User: I want to learn what makes a nanobody better against one target, a TonB C-terminal domain-containing protein from Bacteroidota. These are the sequences.
Target: MSDGEYMDTTSGNNEQCKEVNTYYYSVGGKYPESSSSLLKEAQIFLEKNSKTYSNNGYITFRFRINCDGKMMKKVQVLQTDENYKTNHFDKMFVNELFSFIKILDKWKIAKTKKDEPYSYITFITFKIKNGKVINIIP
Starting nanobody, the first parent sequence: QVQLVESGGGLVQAGGSLRLSCAASGSNSLFLVMGWYRQAPGKQRELVAAILLGGVIDYADSVKGRFTLSRDNAKNTVYLQMNSLKPEDTAVYYCNVYTSKEYWGQGTQVTVSS

In silico complex, binder last:
């Protein structure tokens, strides 16, 4: 079983929020920018750093979106090579991608039919080739 | 285009077992999520179990310890072993696969009699 590494994102989540084990696509909760637009933003964000990398594979961040539309405390990171086997990228590279994820602030607030907000699980996957993000999914 | 073929549903007595399978075809090699949702009459579709890229498996709290999800990457097939079935597990079970967009199977009925 992959252990699923965690990035510490926040302190103090004081909202009492109903947790539902469902994914963003079941609640129409895809981040509201197109994959191509998000990709361009990520590439610009990463170019601000002078460090170069050479790894290939996939990095997925999995986290909950709280009742207020904000990323919850525990963010799991799943890392694989290009053949989907568990692998690890340079920690600084992972931290740079995580810093990009933290600035995304347009997440949908999911609500029941009784207009009660609840948290849901979302994830973003970066496809990496030669240390560059070449695709974002979804 | 991704096509999903579901099998394994049916009628079973409480305490029994069923194994669902879902084979994905006509797709690229990358599946971010493969798994199962279910929908009982008059209720919203809910996650049952899903396996993510990298092997992490999410289960609904109501099925933990009773249901086991597994994947055969060579066949692009996901399996749901359902043990200790209860009447409340009665629902249409839908295979769900996510790549660049979501795909759903047609659903297979699971009925658990008391």
């Amino acid at each position: 079983m992959s252990d699923g590494e965690y990035m510490d994102t926040t302190s103090g989540n004081n909202e009492q929020c109903k947790e539902v084990n469902t994914y963003y696509y079941s609640v129409g909760g895809k981040y509201p920018e197109s994959s191509s637009s998000l990709l361009k933003e990520a590439q610009i964000f990463l170019e601000k750093n002078s460090k170069t990398y050479s790894n290939n594979g996939y990095i997925t961040f999995r986290f909950r979106i709280n009742c207020d539309g904000k990323m919850m405390k525990k963010v799991q990171v799943l890392q694989t090579d290009e053949n989907y086997k568990t692998n690890h990228f340079d920690k600084m590279f992972v931290n740079e991608l995580f810093s990009f994820i933290k600035i995304l602030d347009k997440w949908k607030i999911a609500k029941t039919k009784k207009d009660e907000p609840y948290s849901y699980i979302t994830f973003i996957t970066f496809k990496i080739k030669n240390g560059k993000v070449i695709n974002i999914i979804p | 285009q991704v096509q999903l073929v579901e099998s394994g549903g049916g009628l079973v007595q409480a305490g029994g077992s069923l194994r669902l399978s879902c084979a994905a075809s006509g797709s690229n090699s990358l599946f971010l999520v493969m798994g199962w949702y279910r929908q009982a009459p008059g209720k919203q579709r809910e996650l049952v179990a899903a396996i993510l890229l990298g092997g992490v498996i999410d289960y609904a709290d109501s099925v933990k310890g009773r249901f086991t999800l597994s994947r055969d990457n060579a066949k692009n097939t996901v399996y749901l072993q359902m043990n200790s079935l209860k009447p409340e597990d009665t629902a249409v079970y839908y295979c769900n696969v996510y790549t660049s967009k979501e795909y759903w199977g047609q659903g297979t009925q699971v009925t658990v009699s008391s």
Where does the nanobody sit on the target?

Expert: Mostly on a patch of strands, with a short helix and some loops at its edge. The target offers many aromatic residues there (Y23, Y24, Y25, Y58, Y84, F123), greasy ones such as L78 and I137, and one positive charge that matters to the starting pose, R62. From the nanobody, CDR1 brings L30, L32 and V33; CDR2 brings L52, L53, V56 and D58; CDR3 brings N96, Y98 and E102. Framework residues Y37 and L47 also touch the target. Numbers simply count along each chain. Structures and binding effects alike are computed, judged from modelled complexes and how well their interfaces score; nothing here is measured.

User: Start in CDR3, with Y98. Is binding lost with Y98→W?

Expert: Yes, binding is predicted to decline. In the parent sequence, Y98 lies against the target's Y24 and Y25 and hydrogen-bonds to Y24. With tryptophan, the model finds no placement it can trust, so there are no new contacts to read. The larger ring may simply be too big for this spot. The mutation is dropped.

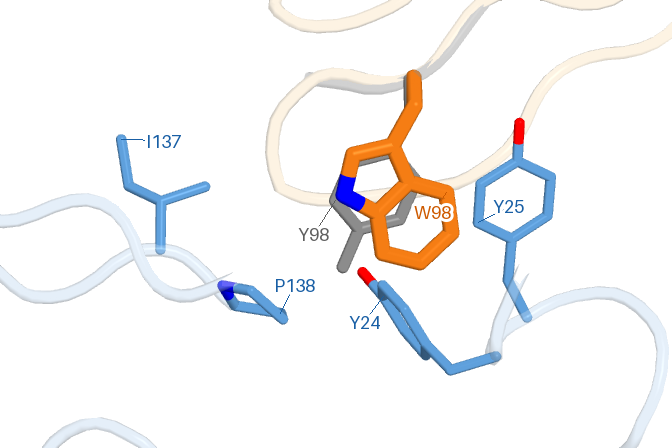
Y98→W in close-up, with the old side chain in gray, the new one in orange and target residues Y24, Y25, I137 and P138 in blue. The close-ups each come from a single predicted structure, whose polar contacts are dashed; the text goes by what most predictions agree on, which may be fewer bonds.

User: Now CDR2. If L52→Y were made, would you call the result a stronger or weaker binder?

Expert: Weaker, by prediction. L52 rests on the target's Y23 and R62 in the parent sequence, and the tyrosine variant has no reliable pose to replace that. Tyrosine is bulkier than leucine and carries a polar hydroxyl, either of which could be the problem. L52 stays.

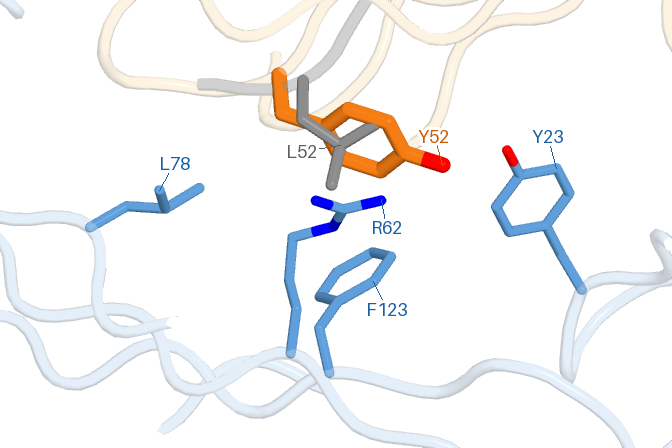
L52→Y in close-up, with target residues Y23, R62, L78 and F123.

User: G54 is also in CDR2 and has no side chain to speak of. Gain, loss or no change from G54→Q?

Expert: No real change is predicted. G54 only grazes the target's T80. Glutamine does more: it hydrogen-bonds to T60 and rests on T80. Elsewhere, though, L30 loses Y58, L32 loses T125 and L52 loses R62, while V33 picks up Y25 and E102 a hydrogen bond to S26. The gains and losses probably offset each other. The parent sequence keeps its glycine.

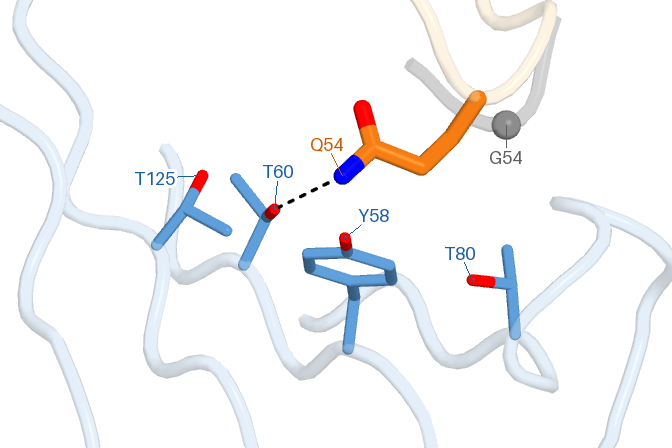
G54→Q in close-up, with target residues Y58, T60, T80 and T125.

User: Back to position 98, this time only removing the hydroxyl. Is binding lost with Y98→F?

Expert: No, a gain is predicted. F98 gives up the hydrogen bond to the target's Y24 but still lies against Y24 and Y25. N96 next door also loses its hydrogen bond to Y25. A plausible reading is that this aromatic surroundings favors a fully nonpolar side chain over a polar one. The mutation is carried forward, so the parent sequence now has F98.

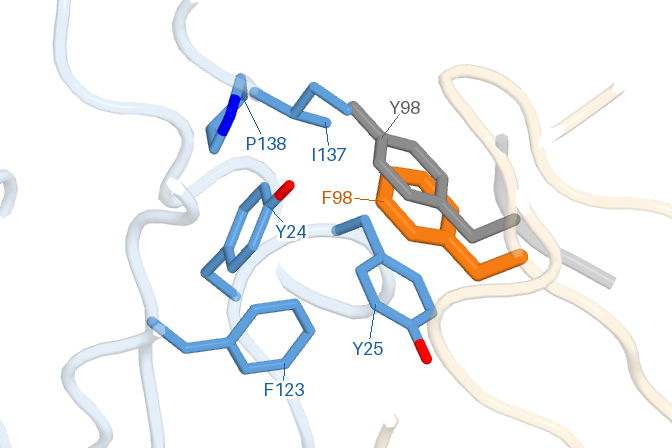
Y98→F in close-up, with target residues Y24, Y25, F123, I137 and P138.

User: D58, at the end of CDR2, is acidic. If D58→S were made, would you call the result a stronger or weaker binder?

Expert: Much weaker, by prediction. D58 does two jobs in the parent sequence: it forms a salt bridge with the target's R62, and it both touches and hydrogen-bonds to Y23. Serine has no charge to offer R62, which is the likely cost, and the modelled complex is no longer dependable. D58 stays.

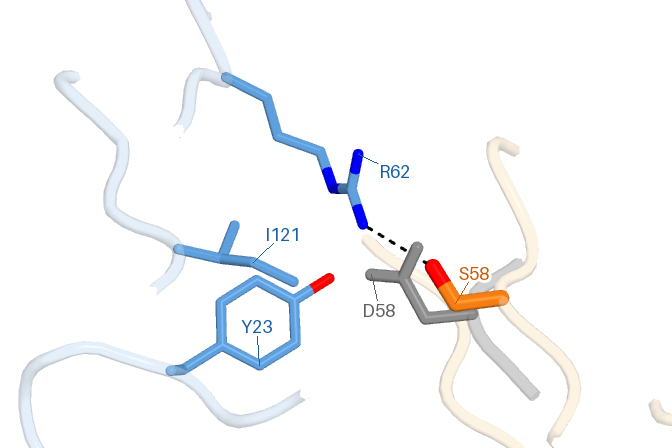
D58→S in close-up, with target residues Y23, R62 and I121.

User: Perhaps a longer polar side chain can stand in. Gain, loss or no change from D58→Q?

Expert: A large loss is predicted. Glutamine can still hydrogen-bond, but it is neutral, so the salt bridge to the target's R62 cannot form. The model again offers no pose worth reading for contacts. Polarity alone does not seem to replace the acid, and D58 is kept.

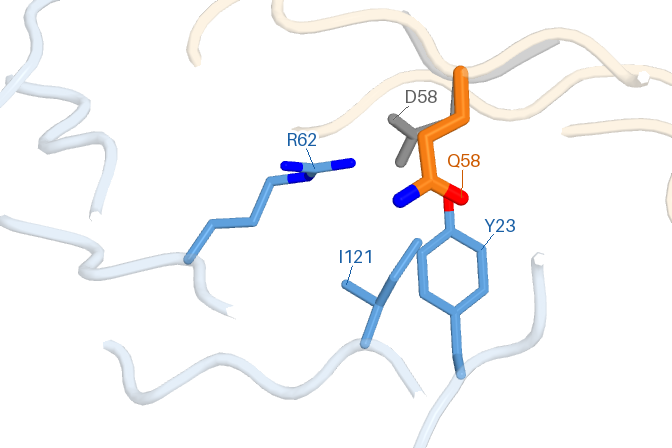
D58→Q in close-up, the variant laid onto the earlier design's pose, with target residues Y23, R62 and I121.

User: The parent sequence has changed since L52 was tested. Is binding lost with L52→Y now that F98 is in place?

Expert: Yes, and heavily, according to the prediction. In this parent sequence L52 has more to lose: it touches the target's Y23, R62, L78 and F123. The tyrosine variant once more lacks a trustworthy pose. As before, the added bulk or the hydroxyl may be what this mostly nonpolar spot refuses. Leucine remains.

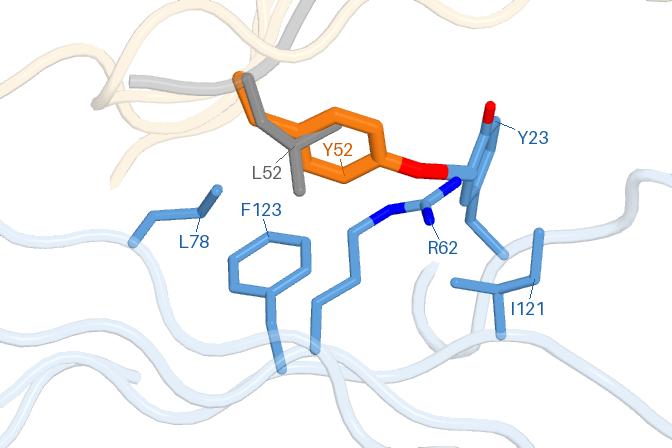
L52→Y on the F98 parent in close-up, with target residues Y23, R62, L78, I121 and F123.

User: Back to D58, with a greasy replacement. If D58→I were made, would you call the result a stronger or weaker binder?

Expert: Far weaker, the prediction says. Isoleucine can make neither the salt bridge to the target's R62 nor the hydrogen bond to Y23, and no convincing pose emerges. Losing the negative charge is again the simplest explanation, as it was with serine and glutamine. The mutation is rejected.

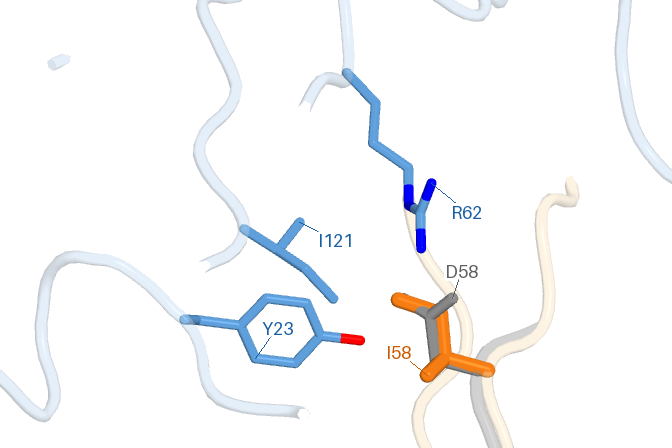
D58→I in close-up, the variant laid onto the earlier design's pose, with target residues Y23, R62 and I121.

User: On to CDR1. Gain, loss or no change from L32→P?

Expert: A loss is predicted, though not among the largest. The direct contacts do not explain it: proline touches the target's F123, T125 and I137, just as leucine does. L30 even gains I137. The visible cost lies in CDR2, where L52 lets go of Y23 and F123. Proline restricts the backbone, so it may have shifted the loop, but that is a guess. L32 stays.

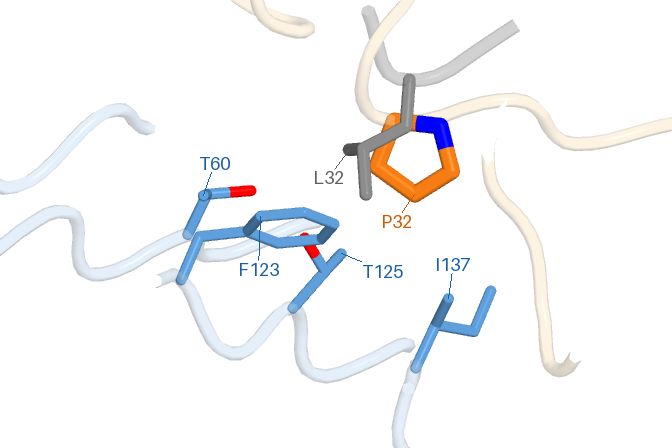
L32→P in close-up, with target residues T60, F123, T125 and I137.

User: One more at D58, a large aromatic this time. Is binding lost with D58→W?

Expert: Yes, a severe decline is predicted. Tryptophan brings plenty of surface but no negative charge for the target's R62, and the model cannot place the complex with confidence. Small, polar, greasy and aromatic replacements have now all failed here in the predictions, and what they share is the missing charge. D58 is retained.

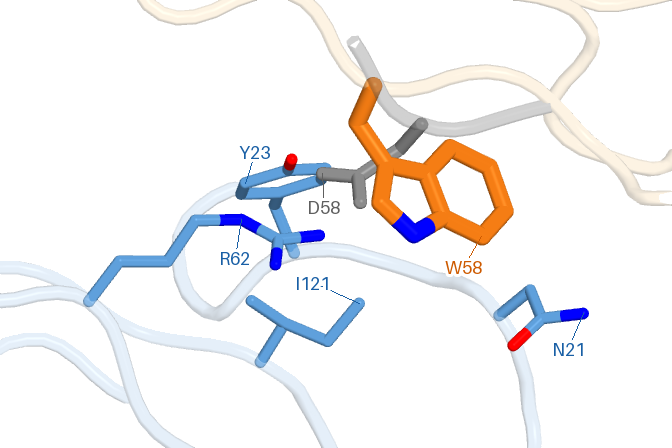
D58→W in close-up, with target residues N21, Y23, R62 and I121.

User: Its neighbor is Y59. If Y59→T were made, would you call the result a stronger or weaker binder?

Expert: Neither; predicted binding is comparable to before. In the current parent sequence Y59 scarcely meets the target, just brushing N21, and threonine does the same. With so little contact at stake, a much smaller side chain probably costs little. The mutation is not adopted, so Y59 remains.

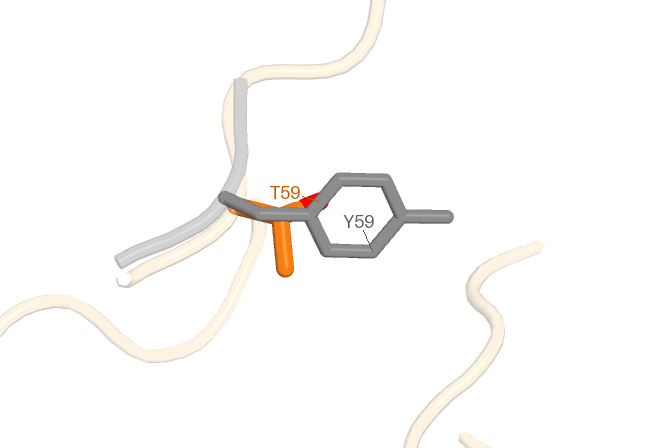
Y59→T in close-up, with no target residue near enough to be drawn.

User: L53 sits at the tip of CDR2. Gain, loss or no change from L53→R?

Expert: A large loss is predicted. L53 nestles against two target tyrosines, Y58 and Y84. Arginine swaps a nonpolar side chain for a long, positively charged one, which probably suits that contact poorly. No credible pose is left from which to see where it would go. Leucine stays.

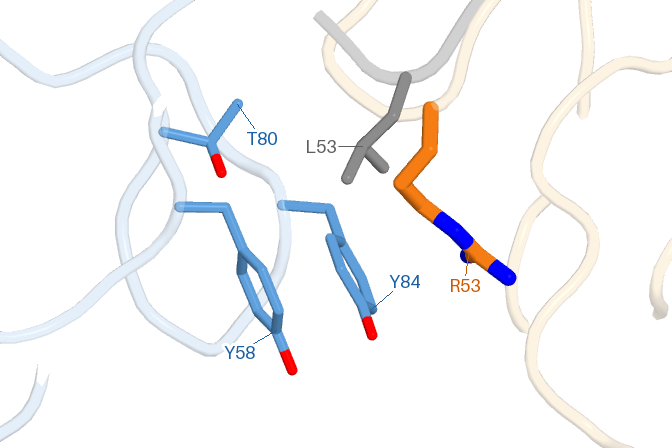
L53→R in close-up, with target residues Y58, T80 and Y84.

User: Position 98 accepted phenylalanine. Is binding lost with F98→L?

Expert: No, a further gain is predicted. Leucine keeps the contacts with the target's Y24 and Y25 and adds F123. Nearby, N96 regains its hydrogen bond to Y25 and rests on it, and the framework residue W104 also reaches Y25. A compact, nonpolar side chain seems to fit here, which agrees with tryptophan's failure and phenylalanine's success. The parent sequence now carries L98.

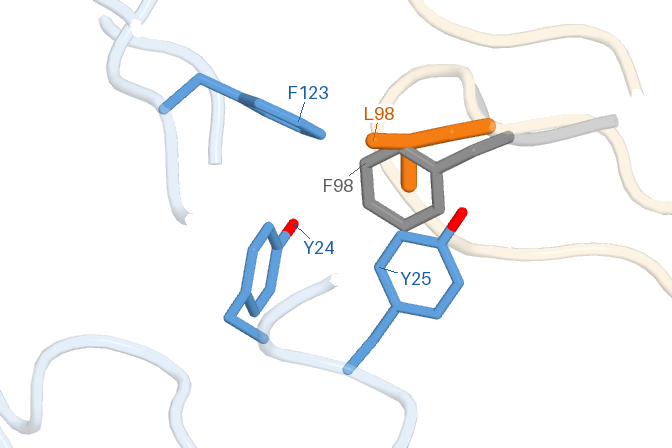
F98→L in close-up, with target residues Y24, Y25 and F123.

User: V33 is in CDR1. If V33→Q were made, would you call the result a stronger or weaker binder?

Expert: Much weaker, as predicted. V33 touches the target's Y23 and F123, two aromatic rings. Glutamine is longer and polar, a likely mismatch for such a nonpolar contact, and the model gives no pose to rely on. Valine is kept.

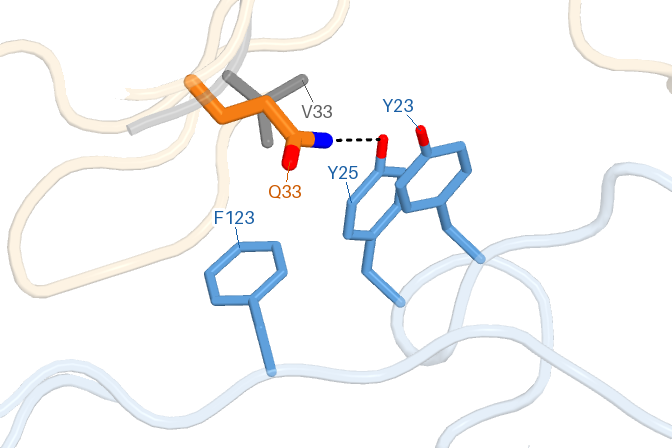
V33→Q in close-up, with target residues Y23, Y25 and F123.

User: V56 is in CDR2, facing a different part of the target. Gain, loss or no change from V56→W?

Expert: A gain is predicted. Valine already touches the target's D3, Q76 and L78. Tryptophan keeps all three and extends to R62. Its broad aromatic surface probably covers more of the target here. The mutation is carried forward, and W56 joins L98 in the parent sequence.

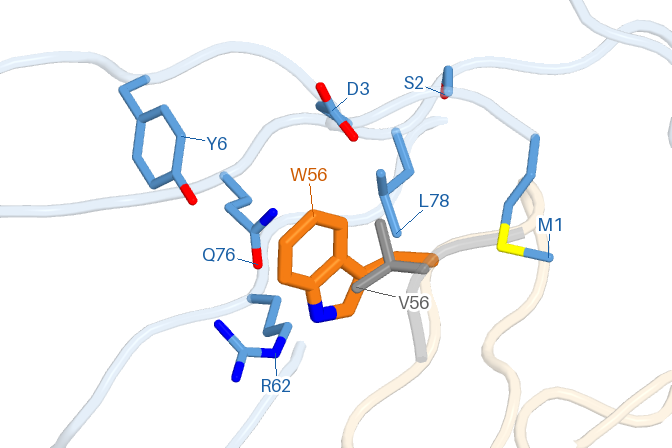
V56→W in close-up, with target residues M1, S2, D3, Y6, R62, Q76 and L78.

User: G54 tolerated glutamine. Is binding lost with G54→V?

Expert: Yes, and the predicted drop is large. That is surprising from the contacts at this position alone: glycine only skims the target's S2 and T80, while valine meets Y58, T60, L78 and Y84. Some support goes missing elsewhere, as L47 loses T22 and L52 loses R62 and L78. Whether that accounts for so large a drop is unclear. Glycine stays.

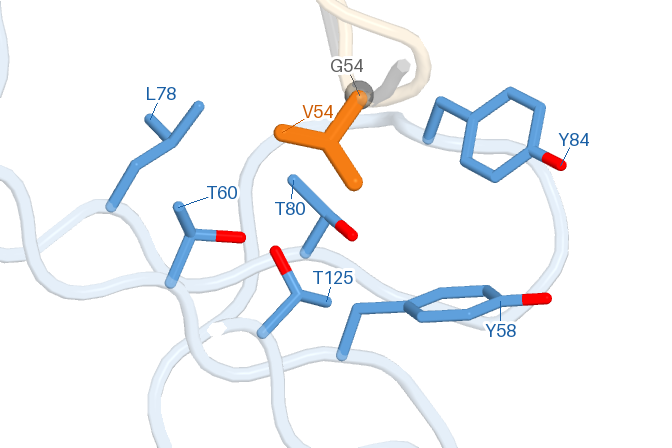
G54→V in close-up, the old binder laid onto the new pose, with target residues Y58, T60, L78, T80, Y84 and T125.

User: And L53 again, with proline. If L53→P were made, would you call the result a stronger or weaker binder?

Expert: Far weaker, by prediction. Proline gives up the close contact with the target's Y58 and Y84 and only skirts T60, L78, T80 and T125. The effects spread: V33 loses Y23, and Y37 loses its hydrogen bonds to T22 and to the backbone of Y23. Proline is smaller than leucine and stiffens the backbone, so either could contribute. L53 remains.

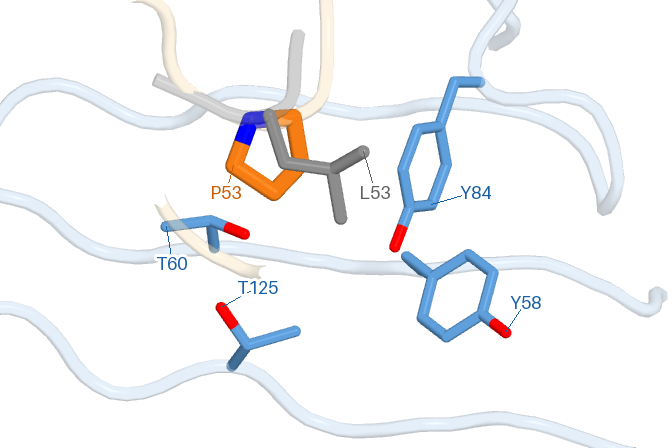
L53→P in close-up, with target residues Y58, T60, Y84 and T125.

User: Which design comes out best, then?

Expert: The parent sequence holding L98 and W56, with everything else as at the start. It is predicted to be a far better binder than the starting nanobody, and its modelled interface is confident. Whether it binds in reality is unknown.
Best design: QVQLVESGGGLVQAGGSLRLSCAASGSNSLFLVMGWYRQAPGKQRELVAAILLGGWIDYADSVKGRFTLSRDNAKNTVYLQMNSLKPEDTAVYYCNVLTSKEYWGQGTQVTVSS

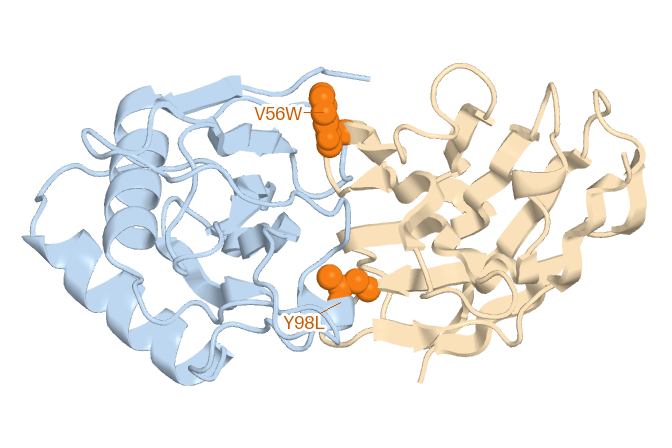
The whole final complex, with the target in pale blue, the binder in pale orange and the side chains that differ from the start as orange spheres.

User: What does this target want from a binder?

Expert: The predictions favor an acid at position 58, facing the target's R62 and Y23. Four uncharged replacements all did badly there; glutamate was not tried.

Around that charge, they favor nonpolar side chains against the target's aromatic patch. Leucine at 52 and 53 and valine at 33 each outdid every alternative tested, though those were few: tyrosine at 52, arginine and proline at 53, glutamine at 33. At 98, the predictions prefer leucine to phenylalanine, phenylalanine to tyrosine, and tyrosine to tryptophan, so a hydrogen bond there is worth less than a good nonpolar fit. Size pays at 56 instead, where tryptophan spreads over D3, R62, Q76 and L78.

Things to avoid are losing the charge at 58, putting polar or charged groups at 33 or 53, and placing proline at 32 or 53. Position 54 calls for caution: glutamine was neutral and valine harmful, for reasons the contacts do not settle. Position 59 matters little, at least for threonine. More contacts did not always mean better predicted binding, so a new side chain should be judged by what it does to its neighbors as well as by what it touches.